# Designing a nanobody against a bacterial nucleotidyltransferase

Target, a bacterial nucleotidyltransferase: MAARIPVDRARIAEFCRRHHIRRLALFGSVLRDDFRPDSDVDVLVEFEPGRTPGLAFFSMQDELSELLGRRVDLNTPGDLSRYFRDEVLREAENQYVAA

Starting nanobody, numbered sequentially along its chain: QVQLQQSGGGLVQAGGSLRLSCAASGRTFSDYAIGWFRQAPGKEREFVGGILLKYSITTYADSVRGRFTISRDDAKATVYLQMNSLKPEDTAVYYCATSPNPRRFPDNEDEHIWGQGTQVTVSS

The predicted pose of the binder on its target:
């Protein structure tokens, strides 16, 4: 599956390094034919151990929204329901993975 | 306020098929997460499968994967559970459930909104 929006991998990588993100992936409708012009972009992030941001998480959501040019719904794996977590993680398409 | 109305079910021979329906009311249908659960006599209720309608993501318990399929009809605000290759072990009361937070479908069943239940009986 491929993202239905343009993704600047270099800018995504810089964002992830600044915010201590080891993995950033897209999931949901942005990967599918039912993606609409007014749809949120569902994003999954994993942080480096010990670097989870607290309240800065919400400012990251806004910053990433500007970067992607669309409203972002930012999620960690722990935010996902146990019933669906594995399927969401499997469907998600990585945009950045730390080396 | 969401309400769930179930239909379908009944008696079928092993190897047969049934389709269960779960009609949702009260909110925009595509915002819901719908889960299917079942409870056999003397057993705890178990998760069968579900759909995050906003994301079109489905999942299934291992015991039914490949035999059961979840689908949707947005015009009727209904989720279906198509059950194929039924076994006597599938005999149970089947429930659909949703949650007030459709994105996260909470782990705590006390927070779910439940349908009334539908008996499925599979004879050998």
């Amino acid at each position: 599956m491929a993202a239905r929006i343009p993704v600047d991998r270099a800018r995504i990588a810089e964002f992830c390094r600044r915010h201590h993100i080891r993995r950033l992936a897209l999931f949901g409708s942005v990967l599918r034919d039912d993606f609409r012009p007014d749809s949120d972009v569902d994003v999954l992030v994993e942080f480096e151990p010990g670097r989870t941001p607290g309240l800065a998480f919400f400012s990251m959501q806004d910053e990433l929204s500007e970067l992607l040019g669309r409203r972002v719904d930012l999620n960690t794996p722990g935010d996902l329901s146990r019933y669906f977590r594995d399927e969401v993680l499997r469907e998600a398409e990585n945009q950045y993975v730390a080396a | 306020q969401v309400q769930l109305q179930q239909s379908g079910g009944g008696l079928v021979q092993a190897g047969g098929s049934l389709r269960l329906s779960c009609a949702a009311s009260g909110r925009t249908f595509s915002d819901y997460a719908i889960g299917w659960f079942r409870q056999a006599p003397g057993k705890e209720r178990e998760f069968v499968g579900g759909i995050l309608l906003k994301y079109s993501i489905t999942t299934y318990a291992d015991s039914v994967r490949g035999r059961f399929t979840i689908s949707r009809d947005d015009a009727k605000a209904t989720v279906y559970l198509q059950m194929n290759s039924l076994k006597p072990e599938d005999t149970a009361v089947y429930y659909c459930a949703t949650s007030p937070n459709p994105r996260r479908f909470p782990d705590n069943e006390d927070e779910h909104i439940w349908g009334q239940g539908t008996q499925v009986t599979v004879s050998s």

All structures and binding changes here come from computer prediction, not measurement.

## The CDR2 and CDR3 loops

Problem: Would tryptophan in place of Tyr55 and glycine in place of Pro106 give a better binder than the starting design?

Solution: Yes, a better predicted binder, and it becomes the baseline. In CDR2, Trp55 keeps tyrosine's contacts with target Phe27, Gly28, Arg32 and Asp42, and adds a hydrogen bond to Asp42. Gly106 in CDR3 only grazes the target, while binder Glu109 gains bonds to target Arg82 and Tyr83. Either substitution could be responsible.

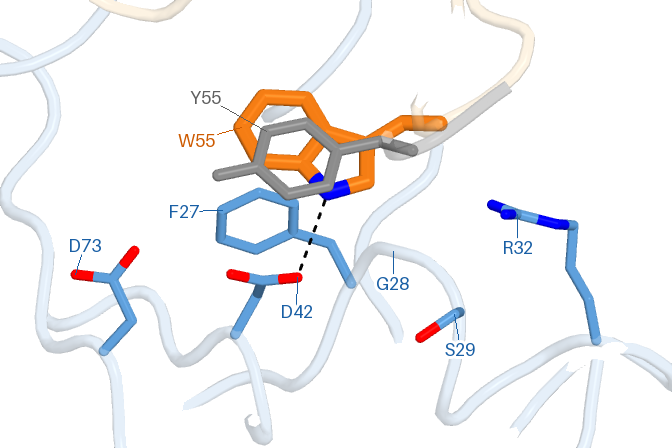
Tryptophan in place of Tyr55 near target Phe27, Arg32 and Asp42, with the old side chain gray, the new one orange and target residues blue. In every panel, a dashed line is a polar contact in that particular model; the text goes by what most predictions agree on, which may be fewer bonds.

Problem: With arginine in place of Lys54, valine in place of Trp55 and lysine in place of Ile57, is the variant a poorer binder than the baseline?

Solution: Yes, it is predicted to be far poorer, with no reliable binding position. Valine is probably too small to cover target Phe27 and Gly28, and lysine may suit target Val88 less than isoleucine does.

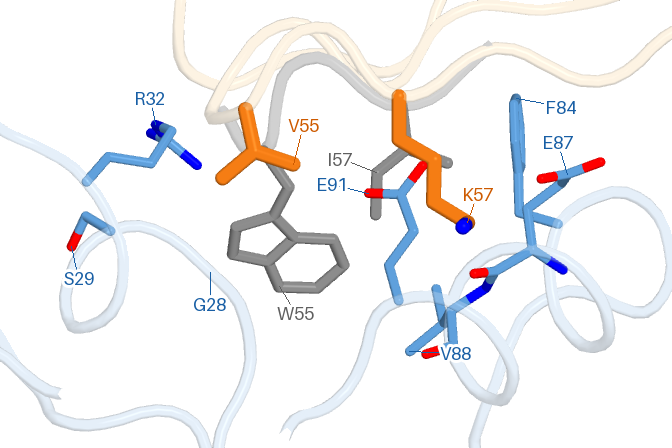
Lysine in place of Ile57 and valine in place of Trp55, overlaid on the baseline pose near target Gly28, Val88 and Glu91.

Problem: Would glycine in place of Arg103 and arginine in place of Phe105 weaken binding or strengthen it?

Solution: Weaken it greatly, the prediction says, and the docking is uncertain. Glycine cannot make Arg103's salt bridge to target Asp73, and a charged side chain replaces the ring lying against target Tyr83 and Phe84. Both could hurt.

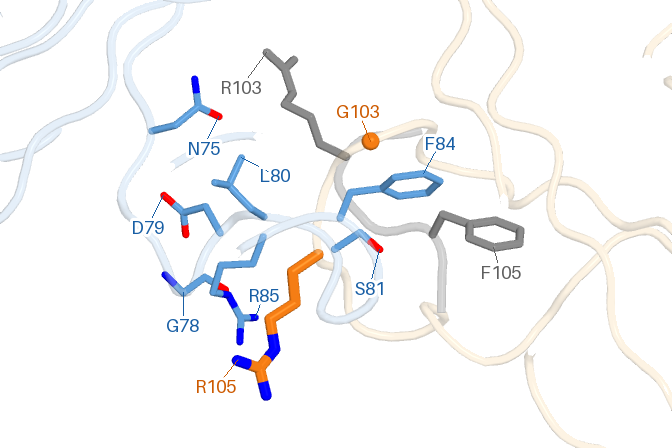
Arginine in place of Phe105 and glycine in place of Arg103, overlaid on the baseline pose near target Asn75, Ser81 and Phe84.

Problem: Would asparagine in place of Ser56 and leucine in place of Phe105 give a better binder?

Solution: No, a worse one is predicted. Position 56 only brushes target Arg32 either way. Leu105 still meets target Ser81 and Phe84 but loses Tyr83, suggesting that phenylalanine's broader ring spans the two aromatics better.

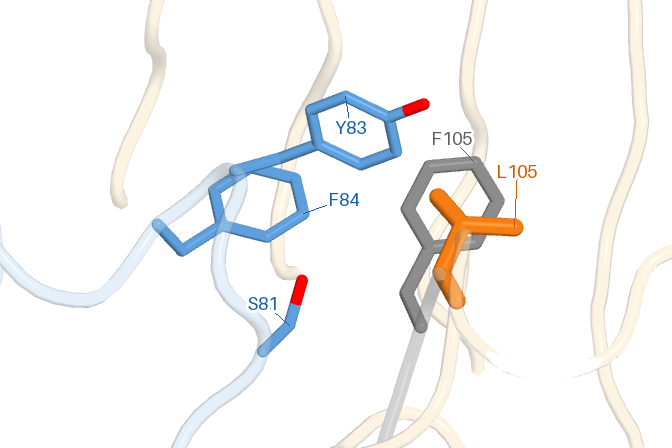
Leucine in place of Phe105 beside target Ser81, Tyr83 and Phe84.

Problem: Is binding poorer with threonine in place of Ser56, leucine in place of Ile57 and tyrosine in place of Phe105?

Solution: Yes, far poorer in the prediction, which settles on no dependable pose. Leucine might fit differently against target Glu87, Val88 and Glu91, or tyrosine's hydroxyl might be awkward near target Tyr83 and Phe84. The cause stays unresolved.

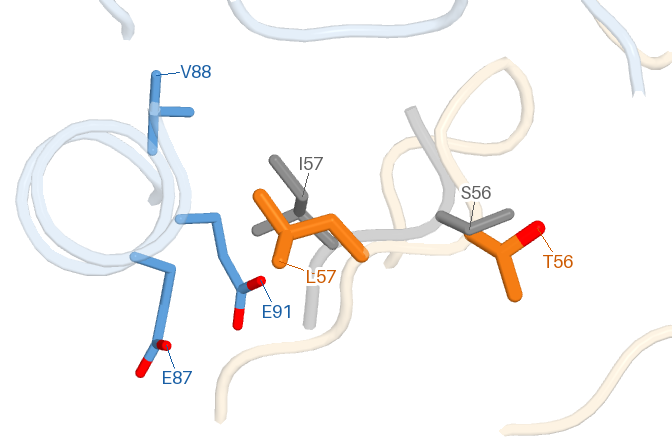
Leucine in place of Ile57 and threonine in place of Ser56, with target Glu87, Val88 and Glu91.

## Around target Phe84 and Asp73

Problem: Would isoleucine in place of Leu52 make binding weaker or stronger?

Solution: Stronger, as modelled, and this becomes the baseline. Both isomers rest against target Phe84, but binder Trp55 now also reaches target Val88. Branching closer to the backbone may seat CDR2 more snugly.

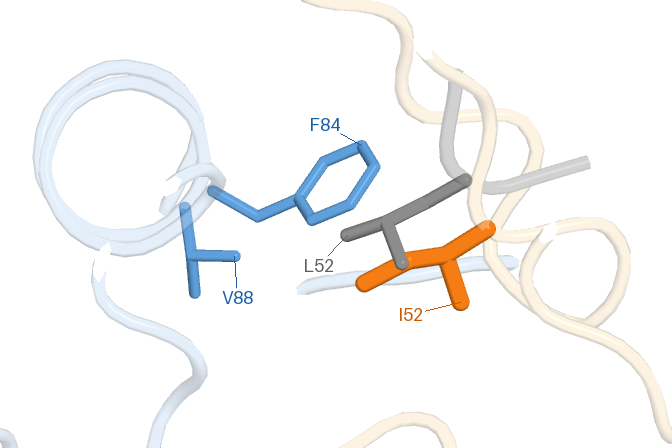
Isoleucine in place of Leu52 near target Phe84 and Val88.

Problem: Would arginine in place of Ile51 and alanine in place of Trp55 improve the binder?

Solution: No, it is predicted to be far worse. Position 51 stays marginal to target Phe84. Alanine gives up tryptophan's packing on target Phe27, Gly28, Asp42, Leu80 and Val88, along with its hydrogen bonds. That loss is the likelier cause, though this trial does not isolate it.

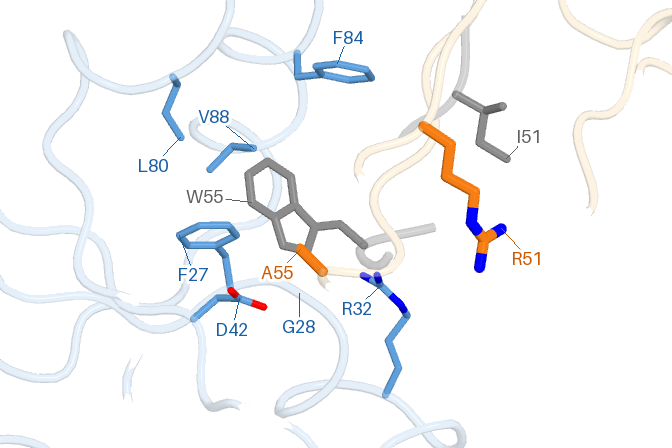
Alanine in place of Trp55 and arginine in place of Ile51, with target Phe27, Asp42, Leu80 and Phe84.

Problem: Is the binder poorer with isoleucine in place of Leu53, serine in place of Pro102 and lysine in place of Arg104?

Solution: No, it is predicted to be equivalent, so the baseline stays. Unlike Arg104, Lys104 engages the target, with a salt bridge to Asp73 and a hydrogen bond to Asn75. Binder Arg103 loses those same bonds, so the exchange may cancel out. Ile53 and Ser102 make no lasting contact.

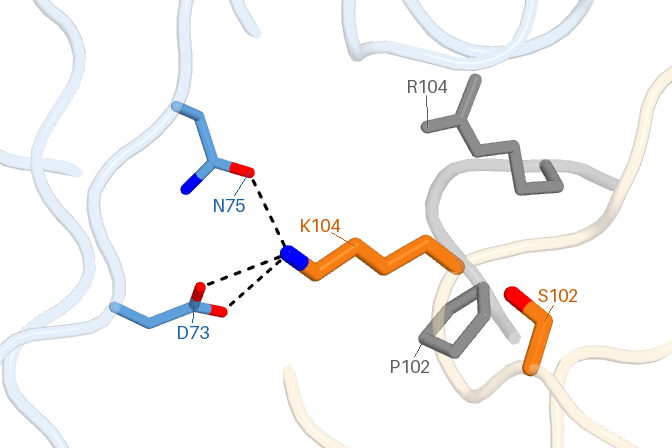
Lysine in place of Arg104 and serine in place of Pro102 near target Asp73 and Asn75, with the old binder overlaid on the new pose.

Problem: Would leucine in place of Ile52, tyrosine in place of Trp55 and threonine in place of Arg103 bind more weakly or more strongly?

Solution: Much more weakly, by prediction. Leu52 still meets target Phe84, but Tyr55 retains only target Phe27 and Gly28. Short, neutral Thr103 loses the bonds to target Asp73 and Asn75, and nothing takes them over. These losses probably add up.

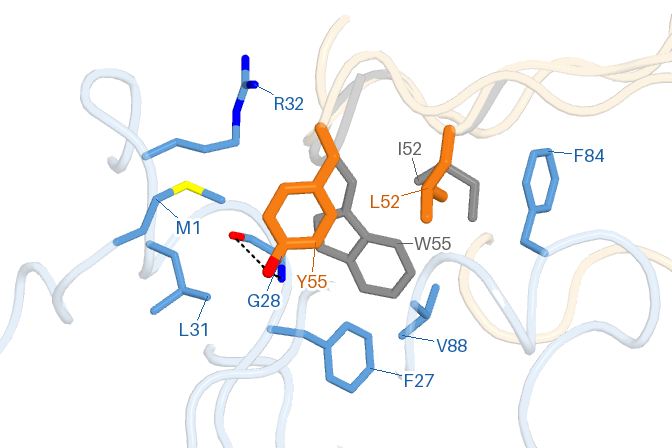
Tyrosine in place of Trp55 and leucine in place of Ile52 near target Phe27, Gly28 and Phe84, with the old binder overlaid on the new pose.

Problem: Would serine in place of Pro102, lysine in place of Arg104 and phenylalanine in place of His112 give a better binder?

Solution: Yes, a better predicted binder, and all three carry forward. Lys104 again takes target Asp73 and Asn75 from binder Arg103, and binder Asp107 gains bonds to target Ser81 and Arg82. Comparison with the earlier Lys104 trial points to Phe112, or to keeping Leu53. Phe112 has no consistent target contact here, so the contacts leave the gain unexplained.

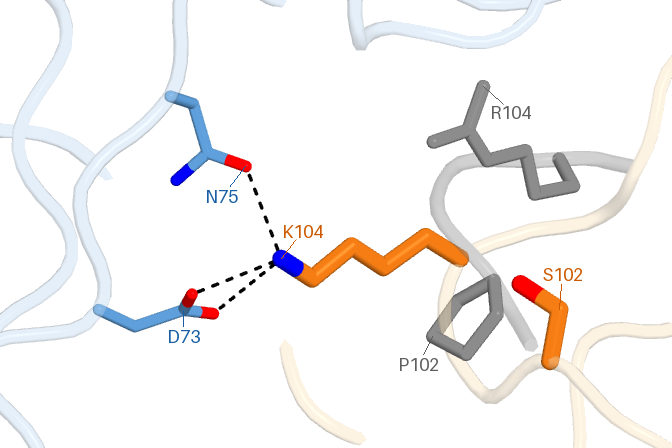
Lysine in place of Arg104 and serine in place of Pro102 beside target Asp73 and Asn75, with the old binder overlaid on the new pose.

## CDR2 and its surroundings

Problem: Do asparagine in place of Ile57 and arginine in place of Glu109 make a poorer binder?

Solution: Yes, far poorer, according to the prediction. Asn57 hydrogen-bonds to target Glu91 but gives up isoleucine's packing there and on Val88. Arg109 keeps the bond to target Tyr83 but brings positive charge near target Arg82. Lost packing and repulsion are both plausible causes.

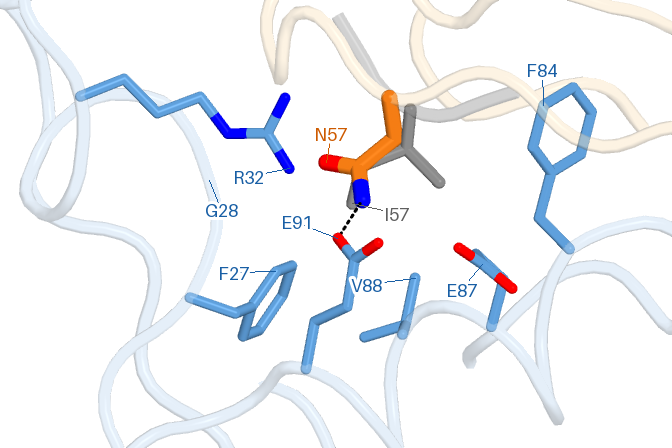
Asparagine in place of Ile57 near target Glu87, Val88 and Glu91.

Problem: Would arginine in place of Lys54, arginine in place of Trp55 and serine in place of Gly106 weaken or strengthen binding?

Solution: Probably neither; predicted binding is roughly equal and the baseline stands. Arg54 loses lysine's salt bridges to target Asp42 and Asp73, but Arg55 picks them up. It also still lies against target Phe27, though no longer Leu80 or Val88. Ser106 stays peripheral. The new charge pairing may offset the losses.

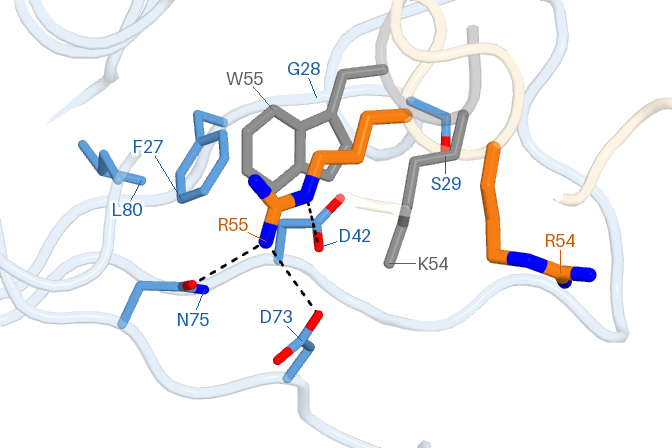
Arginine in place of both Trp55 and Lys54 near target Phe27, Asp42 and Asp73.

Problem: Would phenylalanine in place of Ile52 give a better binder?

Solution: No, a far worse one is expected. Phe52 still contacts target Phe84, so the contacts do not explain the drop. The ring may be too bulky for this spot.

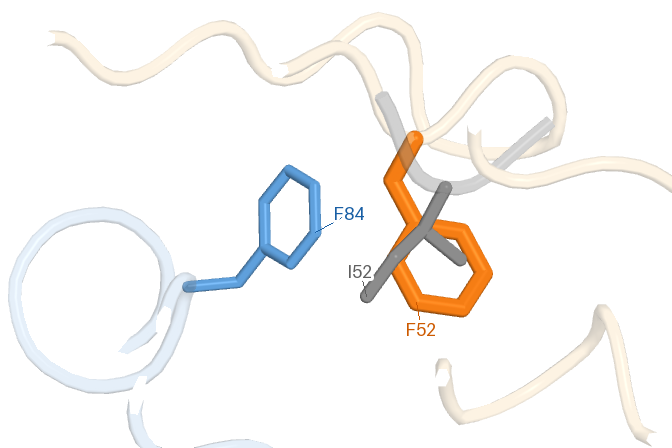
Phenylalanine in place of Ile52 beside target Phe84.

Problem: Is the variant with proline in place of Ser56 a poorer binder?

Solution: No, it is modelled as equivalent and is not kept. Proline loses serine's hydrogen bond to target Arg32, while binder Trp55 gains a backbone bond to target Ser29 and leaves Leu80. The serine bond appears dispensable.

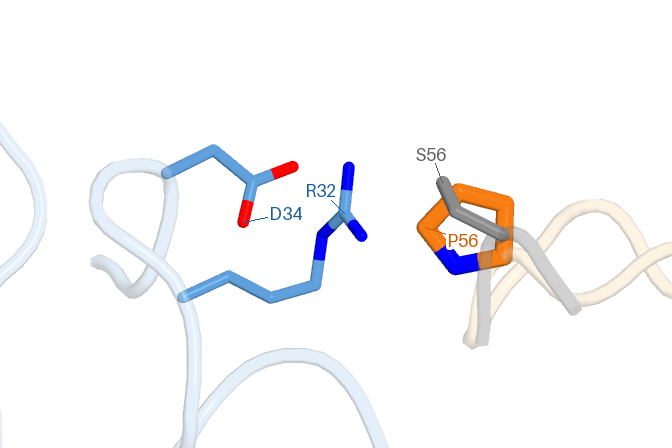
Proline in place of Ser56 near target Arg32 and Asp34.

Problem: Would phenylalanine in place of Ile51 make binding weaker or stronger?

Solution: Stronger, the prediction indicates, and it joins the baseline. Like isoleucine, Phe51 only skims target Phe84. However, binder framework residue Phe47 now packs against Phe84, and binder Lys54 gains a salt bridge to target Asp40. The benefit is probably indirect, through the positioning of neighbours.

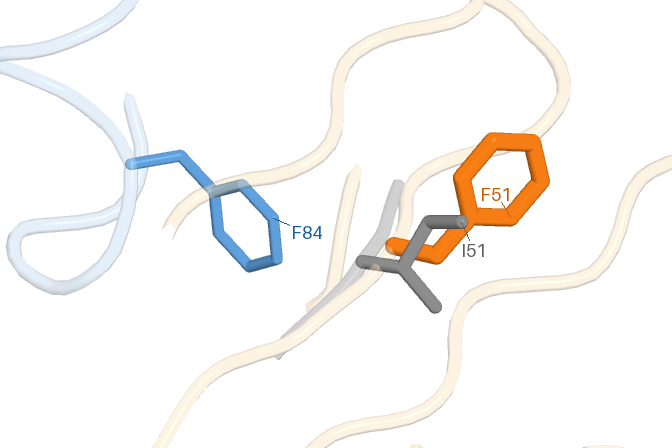
Phenylalanine in place of Ile51 near target Phe84.

Problem: Would leucine in place of Ile52, tyrosine in place of Trp55 and phenylalanine in place of Lys104 improve the binder?

Solution: No, it is predicted to be far worse. Leu52 keeps target Phe84, while Tyr55 hydrogen-bonds to target Asp73 but misses Leu80 and Val88. Phe104 trades its polar bonds for packing on target Phe27, Asn75, Asp79 and Leu80, and binder Arg103 resumes the Asp73 salt bridge. The new contacts apparently fail to compensate.

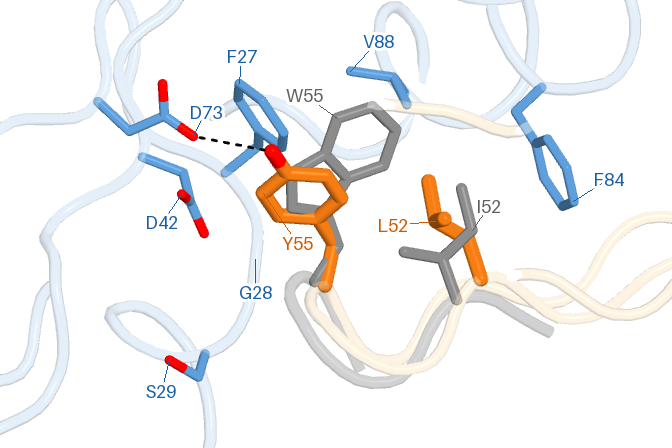
Tyrosine in place of Trp55 and leucine in place of Ile52, with target Phe27, Asp42, Asp73 and Phe84.

Problem: Does leucine in place of Ile52, on its own, make a poorer binder?

Solution: Yes, a poorer predicted binder, so isoleucine stays. Leucine still meets target Phe84, but binder Phe47 loses that contact and binder Gly106 loses its backbone bond to target Ser81. Side-chain shape seems to matter here, since the size is unchanged.

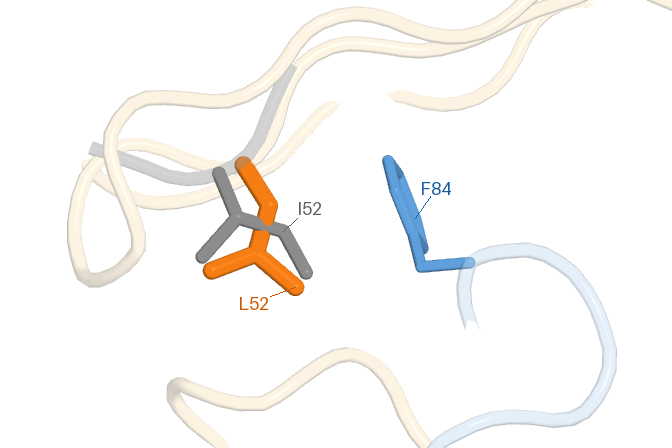
Leucine in place of Ile52 beside target Phe84.

## The whole interface

The best design carries Phe51, Ile52, Trp55, Ser102, Lys104, Gly106 and Phe112. It is predicted to bind far better than the starting design, with a confidently modelled interface.

Final nanobody: QVQLQQSGGGLVQAGGSLRLSCAASGRTFSDYAIGWFRQAPGKEREFVGGFILKWSITTYADSVRGRFTISRDDAKATVYLQMNSLKPEDTAVYYCATSPNSRKFGDNEDEFIWGQGTQVTVSS

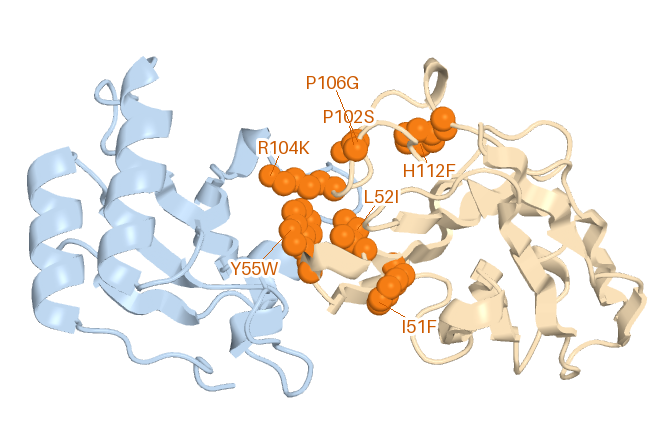
The final complex, with the target pale blue, the binder pale orange and side chains that differ from the start as orange spheres.

The predictions favor hydrophobic cover for target Tyr83 and Phe84, supplied by binder Phe37, Phe47, Ile52, Phe105 and, in the final model, Phe112. Position 52 prefers isoleucine to leucine or phenylalanine, and Phe51 seems to help indirectly. Nearby, binder Trp55 spans target Phe27, Leu80 and Val88, while binder Ile57 lies along the helix bearing Glu87, Val88 and Glu91. Arginine at 55 breaks even in one combination.

They also favor complementary charges. Binder Lys54 and Lys104 serve the target's acidic Asp40, Asp42 and Asp73, while binder Asp107 and Glu109 face target Arg82.

The changes to avoid, judging mostly from combined substitutions, are small side chains at 55, replacements for Ile57 or Phe105, positive charge at 109, and leaving target Asp73 without a basic partner.